Client: The target is the ribonuclease P protein component from Candidatus Woesebacteria.

Target sequence: MYQKKLFGASVLKRGDEKPTRFAFVISKKVNKNASQRNRIKRAMRESVRQSLTHTVKGYDLVFLAKKNIIKKLTEEIMRELNTFLREIKIVK

Starting nanobody, numbered sequentially rather than by an antibody scheme: QVQLVETGGGLVQAGGSLRLSCAASGNIDDIILMGWFRQAPGKQRELVAAIFILGGIKYADSVKGRFTISRDNTKGSVYLQMNSLKPEDTAVYYCAAKTIDNFSDKYDYWGRGTQVTVSS

A model of the two together, with the target as the first chain:
């Protein structure tokens, strides 16, 4: 489990050549407002979508949103997630 | 809250097979990872197999090729098919689950365990 400022990330190397899969989860304990939870999920999904060009295959990644993500702008969330994906070499 | 109940343990001869089942109840939609662990007397609890909500699977090297983990999403059940059993597989087997609120490397919820004994 990787610990980052805005999220935790659980990474599994599957050992196959199938596309990497992403799950973005946010607990009601983080934010009870469904619209805010959906905003955050959309931001995280968009970050992955923008990085799709050369995503490494064969991984499952589950992202758990932390409470402090709520106050962040969409672009901040996307920058943090993209930086992380490059750090762990899921995106080149 | 999640409750986990293991079934399917027992006594089997070496080379035999057993199928363990883990039934989850409660807030099962919160589960992101389920796994089987085992603990033999005098040894530390060790991971046997795990399955992510995305379907990714991990096995301990000692069981790879002999054990198969699977999940029935409609029932919230996880299974461990154990083939070609050896005396060293003798242990109490535990089902465990990790939920969306857990940012640690640890599992949140544990079953009571089921004994598996492999005789020579």

Consultant: Every structure and outcome here is a computed prediction, not a laboratory measurement.

Client: The first trial is F52E/I53A, in the binder's CDR2. Phe52 rests against target Ser10 and Leu12, while Ile53 grazes target Ala23 and Val62. Does this variant improve predicted binding?

Consultant: No, it is a large regression, with no reliable placement on the target. Adding charge and removing hydrophobic bulk probably suits these greasy strands poorly, though either mutation could be responsible. The starting design remains the incumbent.

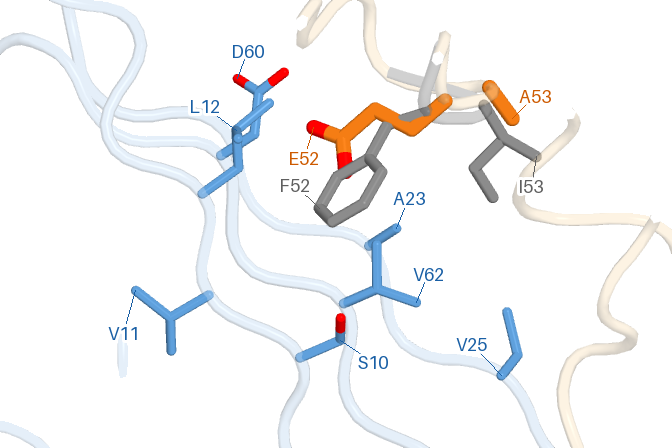
F52E/I53A laid onto the earlier pose near target Ser10, Leu12, Ala23 and Val62, with old side chains gray, new ones orange and target residues blue. Only one of the repeated predictions is pictured each time, with dashes for its possible hydrogen bonds; the text goes by what most predictions agree on, which may be fewer bonds.

Client: F52W/I100A changes the same phenylalanine, plus Ile100 in CDR3, which lies against target Val25 and Ser27. How is the computed thermodynamic favourability of binding affected?

Consultant: It goes up, making this the incumbent. Trp52 keeps Leu12 and hydrogen-bonds to Ser10, while Ala100 keeps Val25. Binder Ile53 settles against target Val62, and binder Asp30 replaces Asp101 as Ser27's hydrogen-bond partner. The indole's donor group and the room left by alanine may both help.

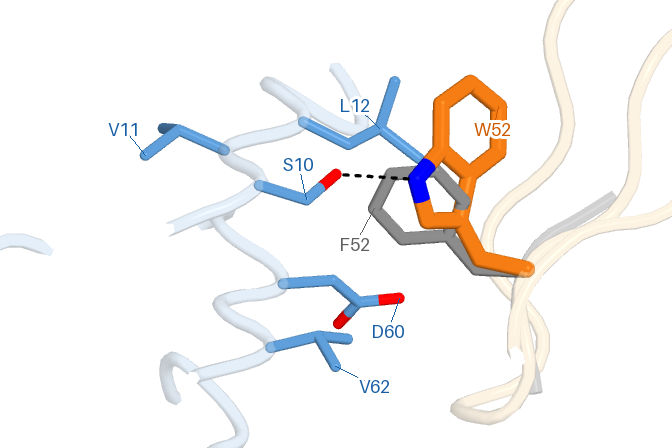
F52W beside target Ser10, Leu12 and Val62.

Client: Binder Ala100 now touches just target Val25. Is A100V likely to make the binder stickier?

Consultant: No, likely less sticky, so alanine stays. Valine still meets Val25, but binder Asp30 loses its hold on target Ser27. The branched side chain may crowd that corner.

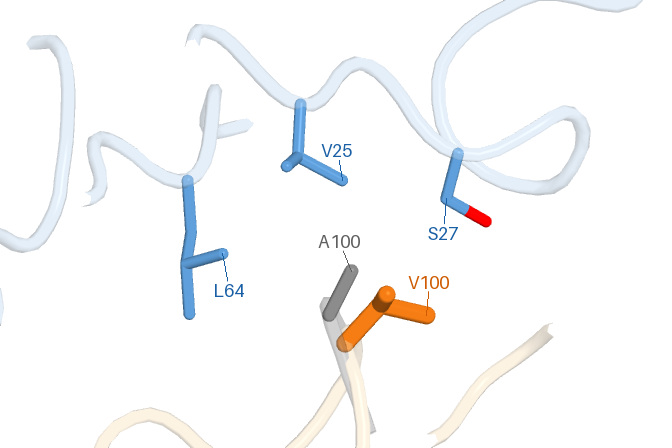
A100V with target Val25, Ser27 and Leu64.

Client: In CDR3, Asp101 forms a salt bridge with target Lys29. Phe103 lies against target Leu64, Ala65 and Lys66, its backbone hydrogen-bonded to Gln3. Is D101R/F103H a predicted improvement?

Consultant: No, a severe regression, and the complex becomes uncertain. Arginine would face a like charge on Lys29, and histidine is more polar than phenylalanine. Either could hurt, and neither is kept.

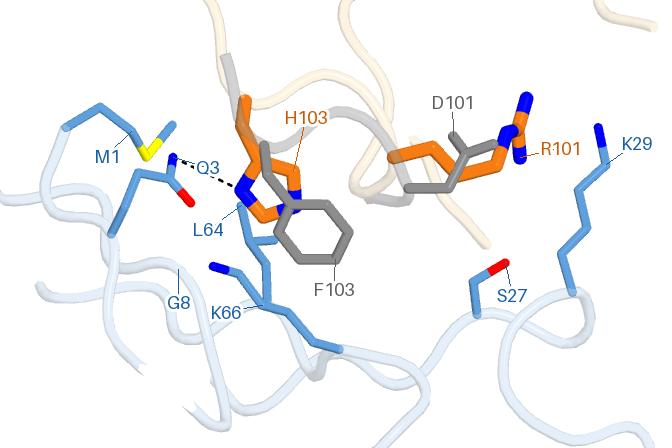
D101R/F103H near target Gln3, Lys29, Leu64 and Lys66.

Client: Take the same salt bridge and ring with D101E/F103S. What happens to the modelled favourability of binding?

Consultant: It goes down, so the incumbent stands. Glu101 preserves the salt bridge. Ser103 keeps the backbone bond and adds hydrogen bonding to target Gln3, but gives up Leu64, Ala65 and Lys66. That lost packing is the likelier cause, though this pair alone cannot establish it.

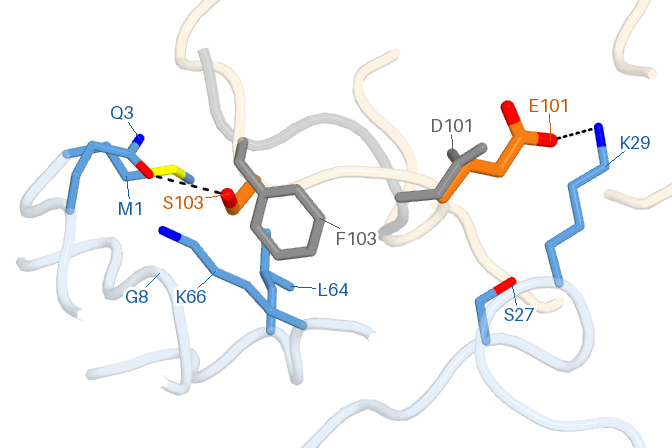
D101E/F103S near target Gln3, Lys29, Leu64 and Lys66.

Client: Binder Ile53 sits against target Val62. Would I53L be expected to make it stickier?

Consultant: No, likely less sticky, and isoleucine stays. Leucine still reaches Val62, and binder Phe103 even gains target Gly8, so the contacts don't explain the drop.

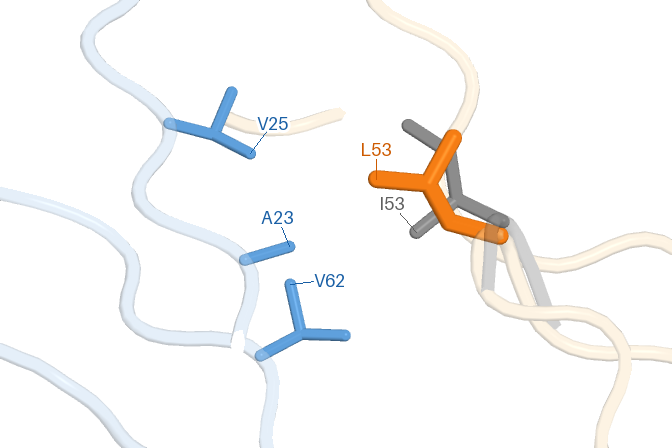
I53L beside target Ala23, Val25 and Val62.

Client: Next is G56L/F103M. Gly56 in CDR2 makes a backbone hydrogen bond to target Asp60, and Phe103 covers target Leu64, Ala65 and Lys66. Is that an improvement?

Consultant: No, a predicted regression, and the pair is dropped. Leu56 trades the Asp60 bond for contact with target Leu12 and Arg14, while binder Trp52 loses its bond to Ser10. Met103 retains Gln3, Leu64 and Lys66 but misses Ala65. Both sites change, so the cause is still open.

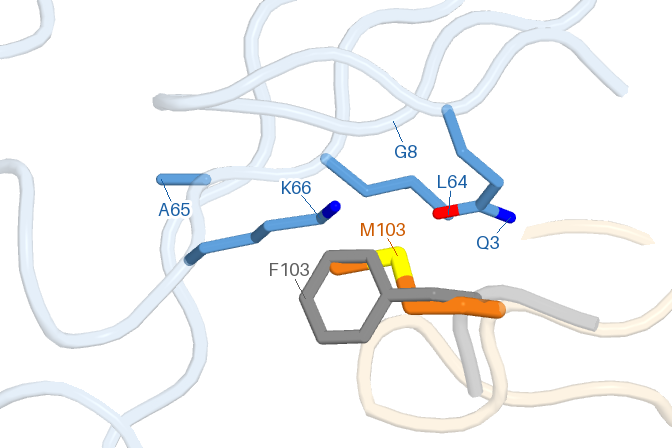
F103M among target Gln3, Leu64, Ala65 and Lys66.

Client: Leu54 in CDR2 nestles among target Arg21, Phe22, Ala23, Asp60 and Val62, with a backbone hydrogen bond to Arg21. How does L54F affect computed favourability?

Consultant: It falls sharply, so leucine stays. Phenylalanine touches the same residues, but the Arg21 bond disappears, as do the hydrogen bonds from binder Trp52 and Gly56. The ring probably displaces the loop from a snug site.

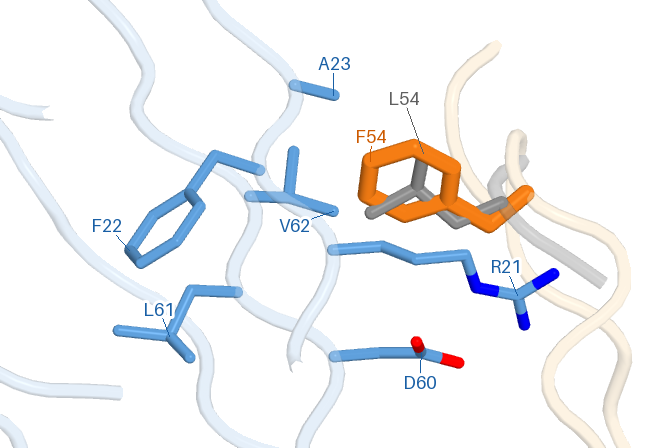
L54F among target Arg21, Phe22, Ala23, Asp60 and Val62.

Client: Binder Gly55 only skims target Arg21 and Asp60, and binder Ser104 brushes target Met1 and Gln3. Is G55T/S104R likely to be stickier?

Consultant: No, likely far less sticky, with no dependable bound arrangement, and it is discarded. Threonine may strain a turn that needs glycine, or arginine may be unwelcome on this lysine-rich target.

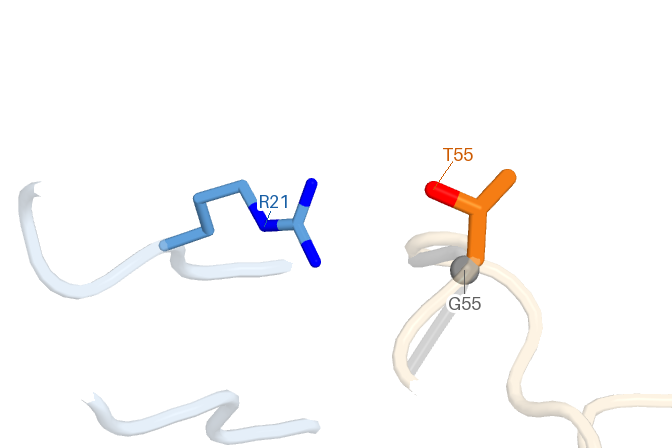
G55T beside target Arg21.

Client: S104P/D105N changes that same serine and binder Asp105, which hydrogen-bonds to the backbone of target Met1. Does predicted binding improve?

Consultant: No, it regresses badly, and the binder's position becomes unclear. Proline could distort CDR3, while asparagine removes a charge that may suit the target's amino terminus. The two effects can't be separated, and the incumbent holds.

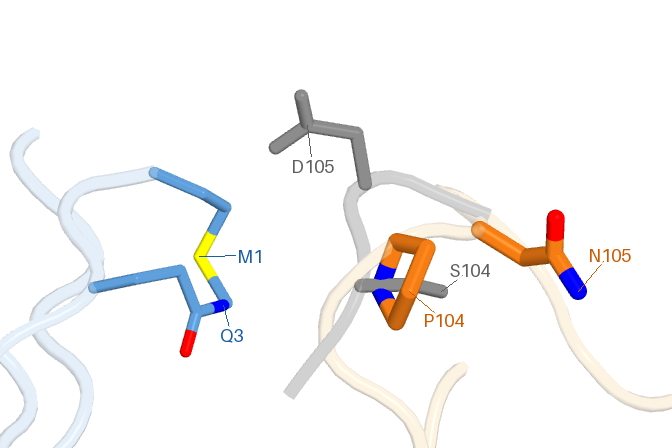
S104P/D105N near target Met1 and Gln3.

Client: Ile32 in CDR1 contacts target Val25, Val62 and Leu64. What does I32M do to the modelled favourability of binding?

Consultant: It goes down, so isoleucine remains. Methionine keeps Val62 and Leu64 but loses Val25, and new contacts elsewhere don't compensate. A compact, branched side chain probably fills this hydrophobic patch better.

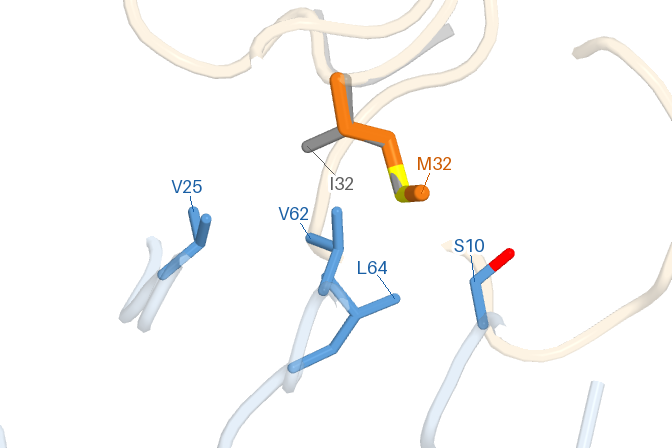
I32M with target Val25, Val62 and Leu64.

Client: What about A100Y/F103M? Binder Ala100 touches target Val25, and Phe103 has its Leu64, Ala65 and Lys66 site. Is it likely to be stickier?

Consultant: No, likely much less sticky, and it is rejected. Tyr100 spreads across target Val25, Ser27, Val30, Leu64 and Ala65, hydrogen-bonding to Ala65's backbone. Yet Met103 lacks Ala65, and binder Asp30 no longer sits snugly against Ser27. Crowding at 100 may compound the missing ring at 103; a broader footprint need not mean a better fit.

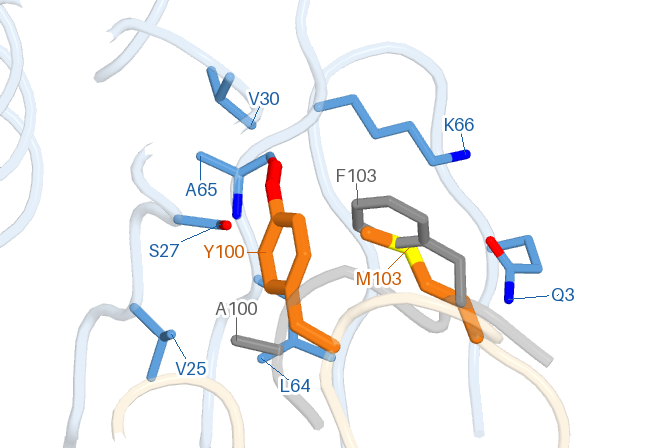
A100Y/F103M among target Val25, Ser27, Val30, Leu64, Ala65 and Lys66.

Client: Now G56L alone, replacing the binder glycine whose backbone bonds to target Asp60. Is that an improvement?

Consultant: Yes, a predicted improvement, and the new incumbent. Leucine again reaches target Leu12 and Arg14, apparently burying enough surface to outweigh the lost bonds to Asp60 and Ser10. Binder Ala100 also gains target Ser27, and binder Tyr109 hydrogen-bonds to Lys29. This points to F103M as the liability in the earlier G56L pair.

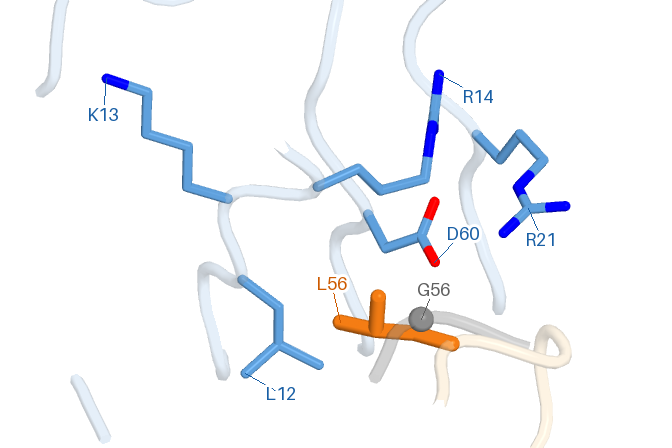
G56L near target Leu12, Arg14 and Asp60.

Client: Binder Asp101 still pairs with target Lys29. How does D101E by itself affect computed favourability?

Consultant: It is essentially unaffected, so aspartate stays. Glutamate keeps the salt bridge, suggesting that charge matters more than length here. That also makes F103S the likelier problem in D101E/F103S.

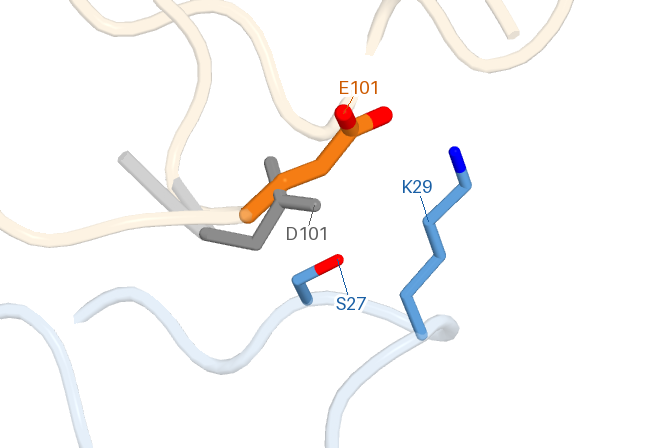
D101E with target Ser27 and Lys29.

Client: K58N/F103Y combines binder Lys58, a CDR2 residue with no lasting target contact, and the ring lying on target Leu64, Ala65 and Lys66. Is it likely to be stickier?

Consultant: Yes, likely stickier, and both mutations enter the incumbent. Tyr103 preserves the ring's contacts and the Gln3 bond, and adds a hydrogen bond to Ala65's backbone, presumably through its hydroxyl. Asn58 remains unengaged. Tyrosine offers the more direct explanation, but shedding a positive charge could also help.

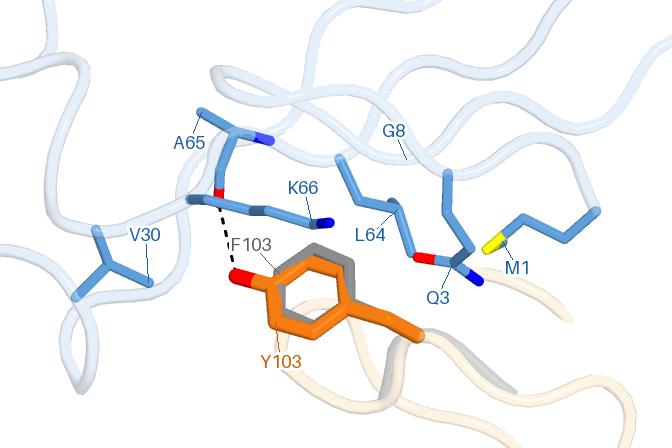
F103Y among target Gln3, Leu64, Ala65 and Lys66.

Client: Lys106 in CDR3 has no persistent contact with the target. Does K106E improve predicted binding?

Consultant: No; it comes out neither better nor worse, and lysine is retained. Glutamate finds no partner either, so charge at this position seems to matter little.

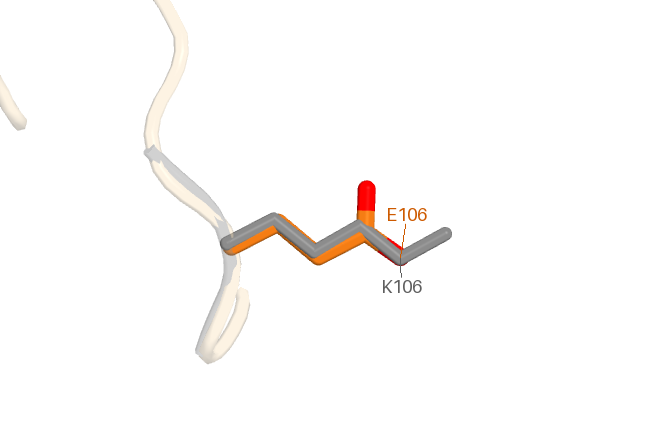
K106E, with no target residue close enough to draw.

Client: In I53V/S104W, binder Ile53 rests on target Val62, and Ser104 just grazes target Met1. How does the modelled favourability respond?

Consultant: It drops steeply, with no trustworthy complex, so the incumbent is unchanged. Valine may underfill the Val62 contact, or tryptophan may be too bulky for its place in CDR3.

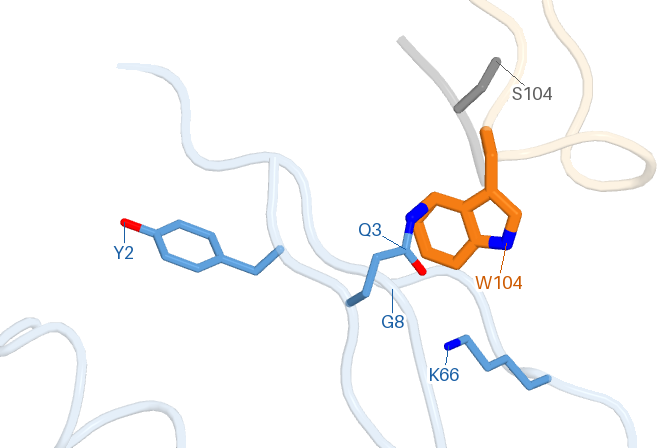
S104W near target Tyr2, Gln3, Gly8 and Lys66.

Client: Which design is best overall?

Consultant: The one carrying F52W/G56L/K58N/I100A/F103Y. It is predicted to bind far better than the start, with a confidently modelled interface.

Final sequence: QVQLVETGGGLVQAGGSLRLSCAASGNIDDIILMGWFRQAPGKQRELVAAIWILGLINYADSVKGRFTISRDNTKGSVYLQMNSLKPEDTAVYYCAAKTADNYSDKYDYWGRGTQVTVSS

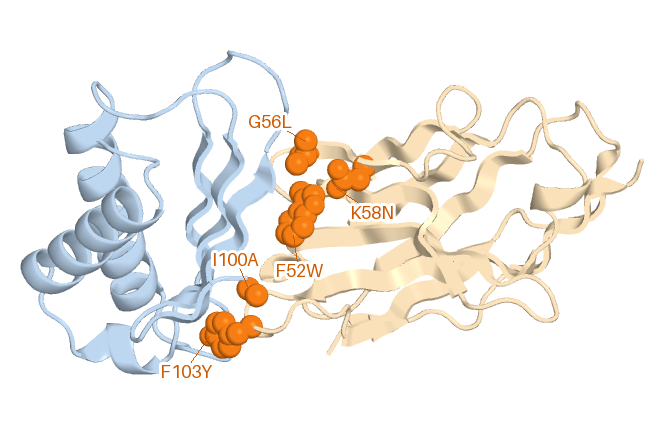
The whole final complex, with the target pale blue, the binder pale orange and side chains that differ from the start as orange spheres.

Client: What does this target want from a binder?

Consultant: The predictions favor well-fitted hydrophobic side chains across its strands. On the binder, that means Ile32 against target Val25 and Leu64, Trp52 over Ser10 and Leu12, Ile53 on Val62, and Leu56 against Leu12 and Arg14. Leu54 fits around target Phe22 and Ala23 while keeping its backbone bond to Arg21. Binder position 103 favors an aromatic ring over target Leu64, Ala65 and Lys66, with tyrosine adding a hydrogen bond.

Around that core, they favor small Ala100, which seems to leave binder Asp30 room to reach target Ser27, and either acidic residue at 101 facing target Lys29. Binder Tyr109 also bonds to Lys29, and Asp105 to target Met1.

They argue against bulk at binder positions 54 and 100, losing the ring at 103, and even the conservative I32M and I53L. Every pair that altered Ser104 fared very poorly, as did those placing glutamate at 52, threonine at 55 or arginine at 101, so these call for caution, although none was tested alone.